Recognition of a BamA POTRA domain by an antibody Fv

The target was a POTRA domain of BamA, the outer membrane protein assembly factor of Haemophilus influenzae. Its site comprised a short helix, a neighbouring strand and a long loop bearing acidic residues and tryptophans.

Target sequence: AKLASLTFKGNESVSSSTLQEQMELQPDSWWKLWGNKFEGAQFEKDLQSIRDYYLNNGYAKAQITKTDVQLNDEKTKVNVTIDVNEG

Starting Fv: VH: EVQLVQSGAEVKKPGSSVKVSCKASGGNFRRTAFSWVRQAPGQGLEWMGVIPPAYGKTNYAQKFQGRVTITADESTSTAYMELSSLRSEDTAVYYCARHMYTKTGKQTIGYWGQGTLVTVSS VL: NFMLTQPHSVSESPGKTVTISCTRSSGSDDDYEFQWYQQRPGSAPTTVIYDNTNRPSGVPDRFSGSIDSSSNSASLTISGLKTEDEADYYCQSDDKDNSVMVFGGGTKLTVL

Folding the sequences together gives this model.
């Protein structure tokens, strides 16, 4: 299944764009077809990159509180939501 | 604190080429994309093309196909736009623009360089 | 290619509210993604609204964006107008079918 969207919630200080820049998984763009299938192993690496970003930038109490991975009915697309608490 | 600093103004003769540089700082150079947008005197904004540095494949507006070359150098965090076969109509301010991610992880223009005036005159 | 049509100019007094429209000429679109850029005289553009309604960090909340799918349009609304808001404003949307980013013609906002 391809990654269709990636949404952050709870990131009141660090922008969604900054958090997305820590990740390898990206939705496609019309001018760039990355061919990004959603892969659980890469997703876990990306979550660790987000945790590392918060720690390295002074958010020692930040946590990823929820991850939501939703397939569409055809099982061709995945929509991901990542909830954080910045502390 | 993404910052984009472009090369200085240029005066060119018709038929020549110009190459404008755009040095990026802040953010992650390879994990976003860079557009080039020009603005003729007194006119609006016109998109020329885009490069995602890590992917390397460009997309150009059809109007500029065959005359524009957009490149990126990750080692120097610099994007380039070269426009050939210059005409007086190409007189414009040329902007580099770095993309940002939207709330759903797609990309759009987020940050702009200061612009580079290119004047094409006989 | 679709076109984005904006009023040529708008004006309003300080403290009041102005709305700048942006109408897309064609396309039955499922993707209503509009951006707005501010360009003060002599300066580079800056992004004030992306993805229809979102403000980049540092943009005051008196700037807001909206869309109206029934009229195939987007709007930028600036409340509590200040003299520093005097600028040109451009809407922008992607024409994915023709692989181009399309800009509107721009609207000059005068604050009197």
């Amino acid at each position: 299944a391809k990654l269709a969207s990636l949404t952050f919630k709870g990131n009141e200080s660090v922008s969604s764009s900054t958090l997305q820049e820590q990740m390898e998984l990206q939705p496609d763009s019309w001018w760039k077809l990355w061919g990004n299938k959603f892969e659980g192993a890469q997703f876990e690496k990306d979550l660790q990159s987000i945790r590392d970003y918060y720690l390295n930038n002074g958010y020692a109490k930040a946590q990823i509180t929820k991850t939501d991975v939703q397939l569409n009915d055809e099982k061709t697309k995945v929509n991901v939501t990542i909830d954080v608490n910045e502390g | 604190e993404v910052q984009l600093v472009q090369s200085g103004a240029e005066v060119k003769k018709p038929g020549s080429s110009v190459k404008v540089s755009c040095k990026a700082s802040g953010g992650n150079f390879r994990r976003t994309a860079f557009s080039w947008v020009r603005q003729a005197p007194g006119q609006g904004l016109e998109w020329m093309g885009v490069i995602p540095p890590a992917y390397g494949k460009t997309n150009y507006a059809q109007k500029f196909q065959g005359r524009v070359t957009i490149t990126a150098d990750e080692s120097t965090s610099t994007a380039y736009m070269e426009l050939s076969s210059l005409r007086s109509e190409d007189t414009a301010v040329y902007y580099c623009a770095r993309h940002m991610y939207t709330k759903t992880g797609k990309q759009t223009i987020g940050y702009w360089g200061q612009g580079t005036l290119v004047t094409v005159s006989s | 290619n679709f076109m984005l049509t904006q009023p040529h100019s708008v004006s309003e007094s300080p403290g009041k509210t102005v709305t700048i429209s942006c109408t897309r000429s064609s396309g039955s679109d499922d993707d209503y993604e509009f951006q707005w850029y501010q360009q003060r005289p002599g300066s580079a553009p800056t992004t004030v609204i992306y993805d229809n309604t979102n403000r980049p960090s540092g943009v005051p909340d008196r700037f807001s964006g909206s869309i109206d799918s029934s009229s195939n349009s987007a709007s930028l609304t600036i409340s509590g107008l200040k003299t520093e808001d005097e600028a040109d404003y451009y809407c922008q949307s992607d024409d994915k079918d023709n692989s181009v980013m399309v800009f509107g013609g721009g609207t000059k906002l005068t604050v009197l």

All structures and binding effects described here came from computer modelling, not from measurement. Numbering runs sequentially along each chain rather than by an antibody scheme, and residues without a chain label belong to the target.

The first round combined heavy-chain Tyr55→Phe, heavy-chain Tyr101→Arg and light-chain Asp94→Thr. The first tyrosine had rested on Lys32, the second had touched Ser17, Gln20, Glu21 and Gln26, and the aspartate had hydrogen-bonded to Trp30. The set was predicted to be strongly deleterious, leaving the starting design as the running best. The complex could not be placed reliably, so no contacts explained the loss.

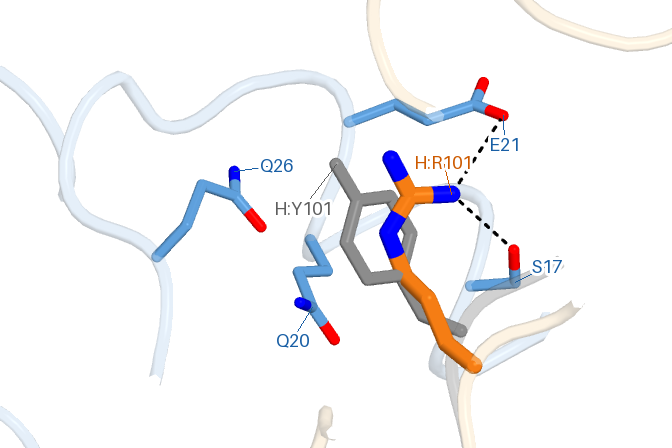
Heavy-chain Tyr101→Arg beside target Ser17, Gln20, Glu21 and Gln26, with the old side chain gray, the new one orange and target residues blue. These views use one predicted model apiece and draw its polar contacts as dashes; a bond that most other predictions lack is treated as absent in the text.

Next came heavy-chain Ala33→Asn, Tyr55→Lys and Thr104→Asp, at positions that had contacted Trp31, Lys32 and the Leu6 backbone, respectively. The prediction was strongly deleterious. The aspartate kept the backbone bond, while the asparagine and lysine both met Trp34. Placing a polar group among the tryptophans may have been costly, but no substitution was isolated.

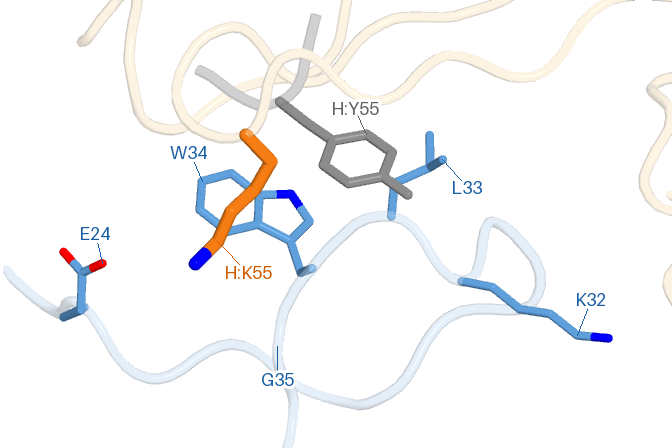
Heavy-chain Tyr55→Lys with target Lys32, Leu33 and Trp34.

Heavy-chain Tyr55→Phe was then tried alone, removing the hydroxyl from the ring that lay against Lys32. It was predicted to be neutral. The phenylalanine settled against Gln26, Trp34, Gly35 and Asn36. The hydroxyl seemed dispensable, suggesting that the first round's loss involved the other substitutions.

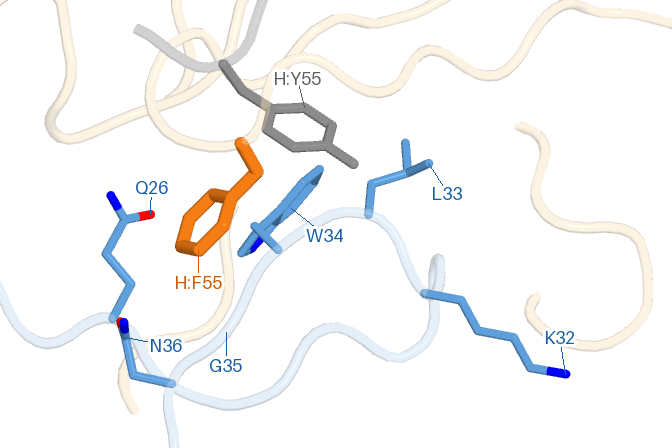
Heavy-chain Tyr55→Phe with target Gln26, Lys32, Trp34 and Asn36.

Round four introduced heavy-chain Pro52→Asn with light-chain Asp94→Tyr and Met101→Pro. The old proline had touched Trp31 and Lys32, and both light-chain residues had touched Trp30. Predicted to be slightly beneficial, the variant became the running best. The asparagine hydrogen-bonded to the Leu33 backbone and lay against Leu33 and Trp34, the tyrosine spanned Trp30 and Trp31, and the new proline met Trp31. Fuller coverage of this hydrophobic stretch plausibly helped, though the credit could not be divided.

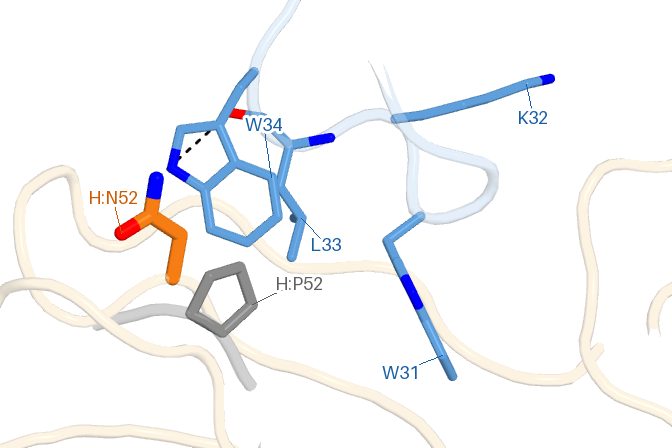
Heavy-chain Pro52→Asn with target Trp31, Lys32, Leu33 and Trp34.

On that background, heavy-chain Tyr101→Arg was combined with light-chain Tyr94→Asp and Lys96→Tyr. The heavy-chain tyrosine had leaned on Ser17 and Gln20, the light-chain tyrosine on Trp30 and Trp31, and the lysine on Trp30. A strongly deleterious effect was predicted, even though the arginine formed a salt bridge with Glu21 and hydrogen bonds to Ser17 and Gln26. The new tyrosine touched Ser29 and Trp30, and the aspartate reached only Trp30. The added polar bonds perhaps failed to repay the cost of shedding water and losing aromatic packing.

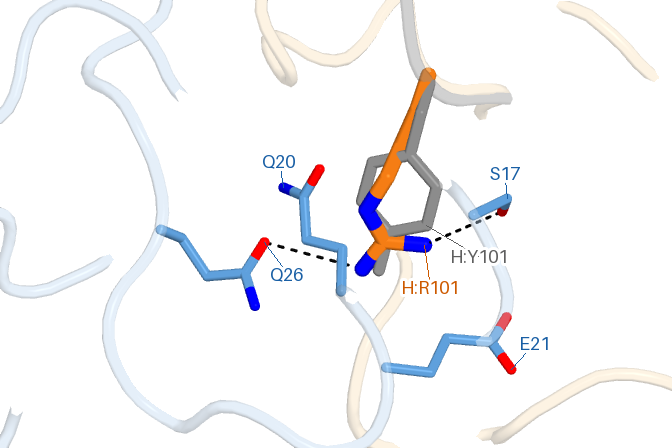
Heavy-chain Tyr101→Arg with target Ser17, Gln20, Glu21 and Gln26.

Round six made heavy-chain Asn28→Thr with light-chain Glu33→Asp and Ser99→Ile, replacing partners of Glu21, Trp30 and Lys32, respectively. The predicted effect was neutral. The threonine hydrogen-bonded to Glu21, the shorter acid lost its hold on Trp30, and the isoleucine covered Trp30 and Lys32. Gains and losses may have cancelled.

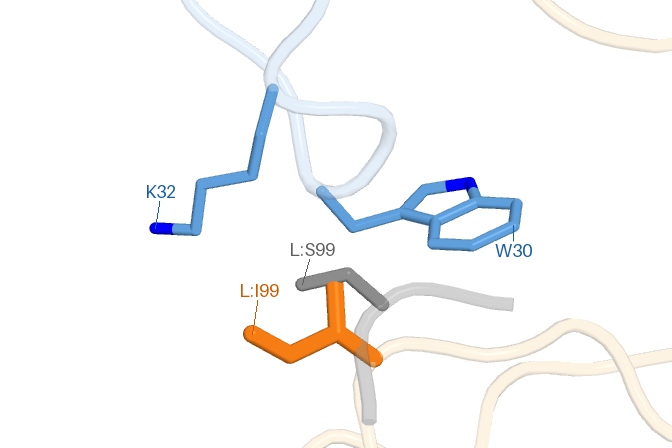
Light-chain Ser99→Ile with target Trp30 and Lys32.

Heavy-chain Tyr55→Lys next replaced a tyrosine that, in the running best, hydrogen-bonded to Glu24. This was predicted to be neutral. The lysine only grazed Glu24 despite their opposite charges, implying that the tyrosine's bond had contributed little.

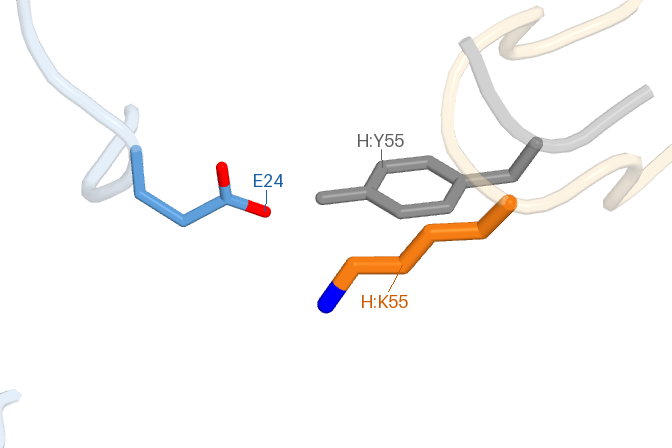
Heavy-chain Tyr55→Lys with target Glu24.

Round eight brought heavy-chain Arg31→Asn and Gln107→Val with light-chain Val100→Trp. The arginine had formed a salt bridge with Glu24 and bonded to the Glu21 and Met23 backbones. The glutamine had engaged Trp31 and Trp34, while the light-chain valine had no stable partner. Together they were predicted to be strongly deleterious. The asparagine preserved the backbone bonds but not the salt bridge, the new valine merely brushed Trp30 and Trp31, and the tryptophan found no lasting contact. Either the lost charge or the looser hold on the loop could have been responsible.

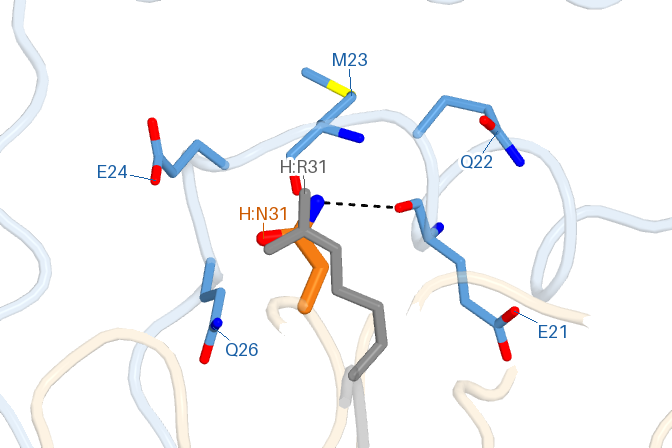
Heavy-chain Arg31→Asn with target Glu21, Met23 and Glu24.

Heavy-chain Lys106→Arg and light-chain Tyr94→Trp followed. The lysine had skimmed Ala4, Pro27 and Asp28, and the tyrosine had spanned Trp30 and Trp31. The pair came out neutral in the prediction. The arginine bonded to the Ala4 backbone and touched Ser29, while the new indole kept both tryptophan contacts, suggesting that either large aromatic ring could serve.

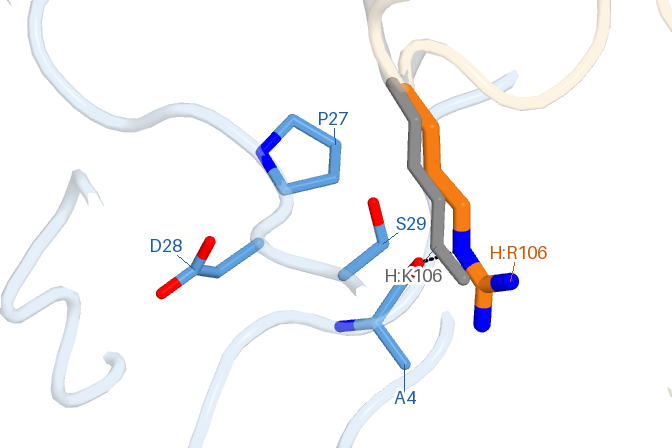
Heavy-chain Lys106→Arg with target Ala4, Pro27, Asp28 and Ser29.

Round ten paired heavy-chain Ile51→Asn, at the fringe of Leu33, with light-chain Tyr94→Val, at the contact with Trp30 and Trp31. It was predicted to be deleterious. The asparagine made no persistent contact, and the valine reached Trp30 alone. Valine was probably too small to span both rings, although the polar asparagine may also have unsettled CDR-H2.

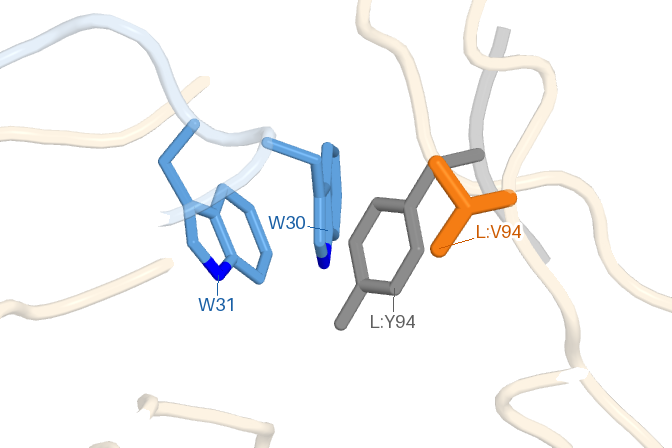
Light-chain Tyr94→Val with target Trp30 and Trp31.

Heavy-chain Arg31→Lys was then made alone, at the residue that paired with Glu24 and bonded to the Glu21 and Met23 backbones. The substitution was predicted to be beneficial and entered the running best. The lysine retained the salt bridge, the Met23 bond and packing against Glu21, but gave up the Glu21 backbone bond. No new contact explained the gain, though a compact charged tip may have fitted more easily than a broad guanidinium group.

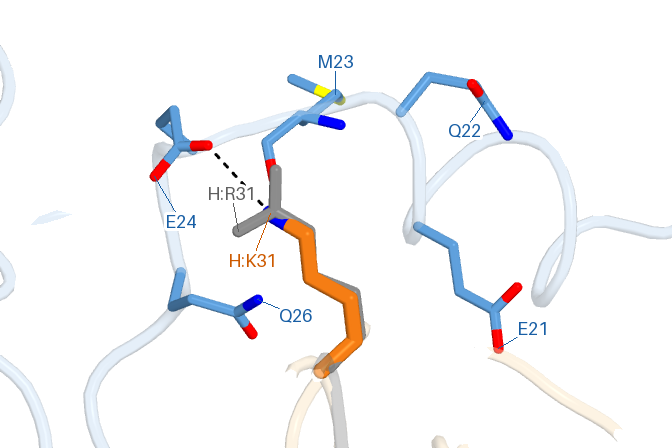
Heavy-chain Arg31→Lys with target Glu21, Met23 and Glu24.

Round twelve returned to heavy-chain Tyr55→Lys, with the tyrosine now only glancing Glu24. The prediction was again neutral. The lysine scarcely reached Gly35, consistent with a position at the rim of the interface.

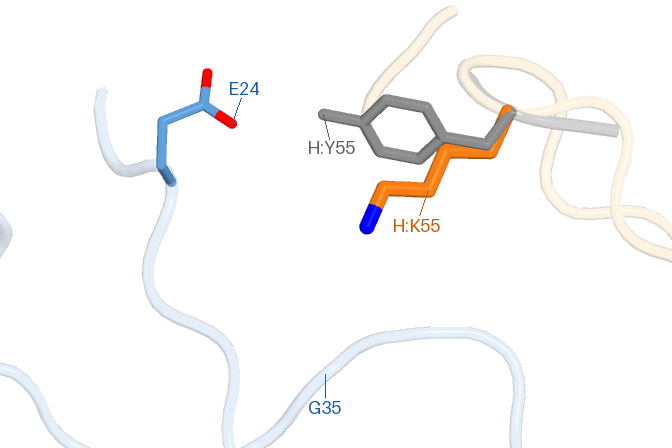
Heavy-chain Tyr55→Lys with target Glu24 and Gly35.

Heavy-chain Gly105→His added a side chain to a CDR-H3 residue whose backbone had hydrogen-bonded to Gln20. It was predicted to be strongly deleterious. The histidine bonded to the Leu6 backbone and pressed against Leu6, Phe8, Ser16, Gln20 and Pro27, but contacts with Glu21, Lys32 and Trp34 were lost elsewhere. Glycine's small size or backbone freedom probably let the loop sit close without disturbing the rest of the interface.

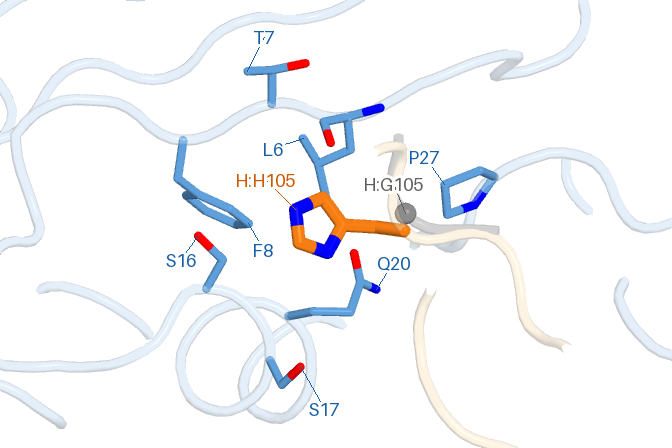
Heavy-chain Gly105→His with target Leu6, Phe8, Ser16, Gln20 and Pro27.

Round fourteen tested heavy-chain Lys57→Met and Gln107→Tyr. The lysine had bonded to the Lys32 backbone and touched Leu33, while the glutamine had bonded through its backbone to Trp31 and touched Trp34. The predicted result was strongly deleterious. The Fv shifted, leaving the methionine against Leu33 and Trp34 and the tyrosine against Pro27 and Trp31. Hydrophobic contact apparently could not replace the hydrogen bonds that helped align the partners.

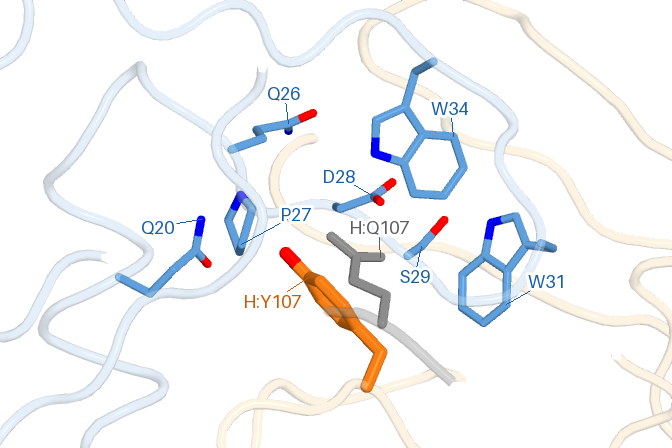
Heavy-chain Gln107→Tyr with target Gln26, Pro27, Trp31 and Trp34.

Heavy-chain Asn52→Pro and light-chain Tyr94→Asp, both reversions, were then combined with heavy-chain His99→Phe. The asparagine had held Leu33 and Trp34, the tyrosine Trp30 and Trp31, and the histidine Trp31. This variant was predicted to be deleterious. The binding pose moved, with the proline on Trp31, the aspartate on Trp30 and the phenylalanine on both. Undoing part of round four may have mattered, but the phenylalanine's share was unresolved.

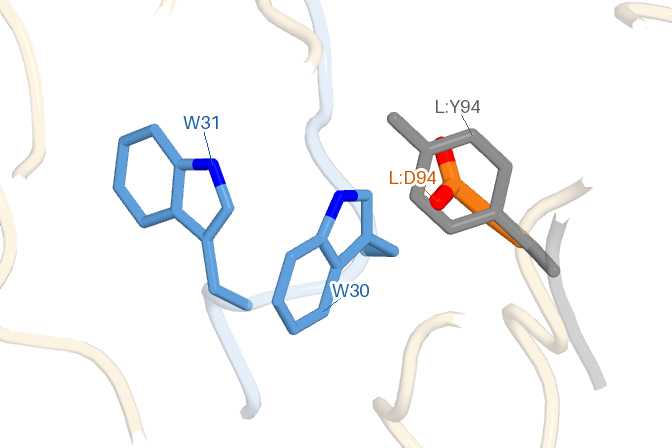
Light-chain Tyr94→Asp with target Trp30 and Trp31.

Round sixteen made heavy-chain Lys31→Tyr and His99→Ser, replacing the salt-bridge partner of Glu24 and a ring that lay against Trp31. A deleterious effect was predicted. The tyrosine touched Met23 and Glu24 without the salt bridge or backbone bond, and the serine hardly reached Trp31. Lost charge pairing and thinner packing were both plausible causes.

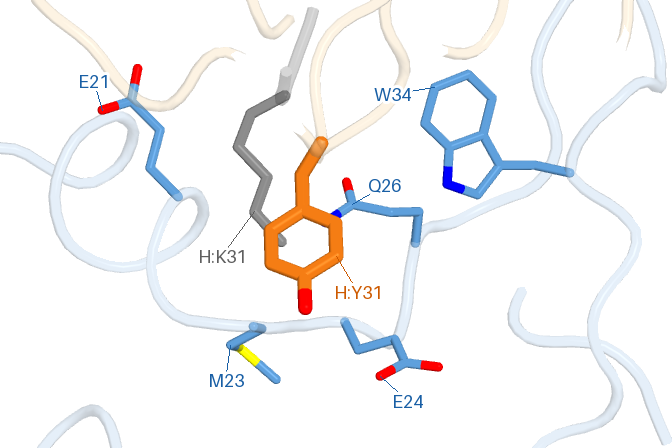
Heavy-chain Lys31→Tyr with target Glu21, Met23 and Glu24.

Round seventeen combined heavy-chain Asn28→Lys and Tyr55→Lys. The asparagine had rested on Glu21 and bonded to it through its own backbone, while the tyrosine had only brushed Glu24. The pair was predicted to be slightly beneficial and became the running best. Heavy-chain Lys28 kept the Glu21 contacts and added a hydrogen bond to Gln22, and heavy-chain Arg30 gained a salt bridge with Glu24. Heavy-chain Lys55 had no stable partner and had been neutral alone, so the gain more likely came from the lysine beside the acidic end of the helix.

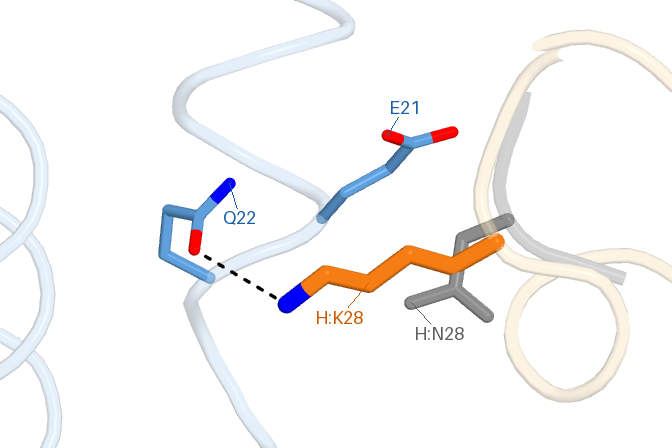
Heavy-chain Asn28→Lys with target Glu21 and Gln22.

This design was the best overall, and its predicted binding was far better than that of the start. It carried heavy-chain Asn28→Lys, Arg31→Lys, Pro52→Asn and Tyr55→Lys, with light-chain Asp94→Tyr and Met101→Pro.

Final Fv: VH: EVQLVQSGAEVKKPGSSVKVSCKASGGKFRKTAFSWVRQAPGQGLEWMGVINPAKGKTNYAQKFQGRVTITADESTSTAYMELSSLRSEDTAVYYCARHMYTKTGKQTIGYWGQGTLVTVSS VL: NFMLTQPHSVSESPGKTVTISCTRSSGSDDDYEFQWYQQRPGSAPTTVIYDNTNRPSGVPDRFSGSIDSSSNSASLTISGLKTEDEADYYCQSYDKDNSVPVFGGGTKLTVL

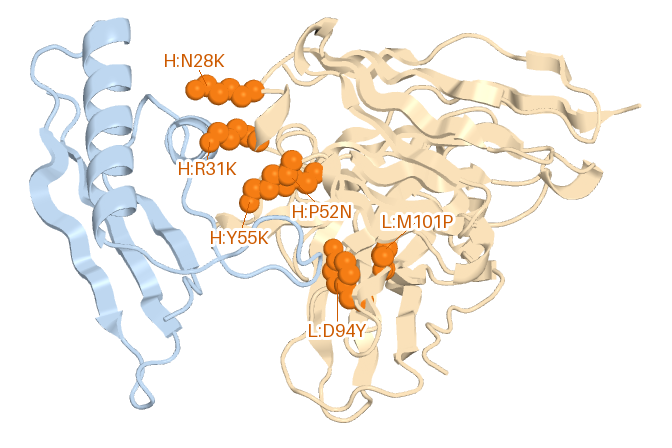
The final complex, with the target pale blue, the Fv pale orange and side chains that differ from the start as orange spheres.

The predictions favored positive charge facing the target's Glu21 to Glu24 segment, supplied by heavy-chain Lys31 and supported by heavy-chain Arg30 and Lys28. From Trp30 to Trp34, they favored close packing combined with backbone hydrogen bonds. Light-chain position 94 suited tyrosine or tryptophan, light-chain Pro101 and heavy-chain His99 lay against Trp31, and heavy-chain Asn52, Lys57 and Gln107 supplied the bonds. Beside the helix, the preferred designs retained heavy-chain Tyr101 and Gly105, whereas heavy-chain position 55 at the rim accepted tyrosine, phenylalanine or lysine.

The clearest single change to avoid was histidine in place of heavy-chain Gly105. On the less direct evidence of combined substitutions, the predictions also disfavored an uncharged residue at heavy-chain position 31, a small one at light-chain position 94, arginine at heavy-chain position 101 and replacement of heavy-chain His99 or Gln107. Extra contacts at one position were a poor guide when established ones were lost elsewhere.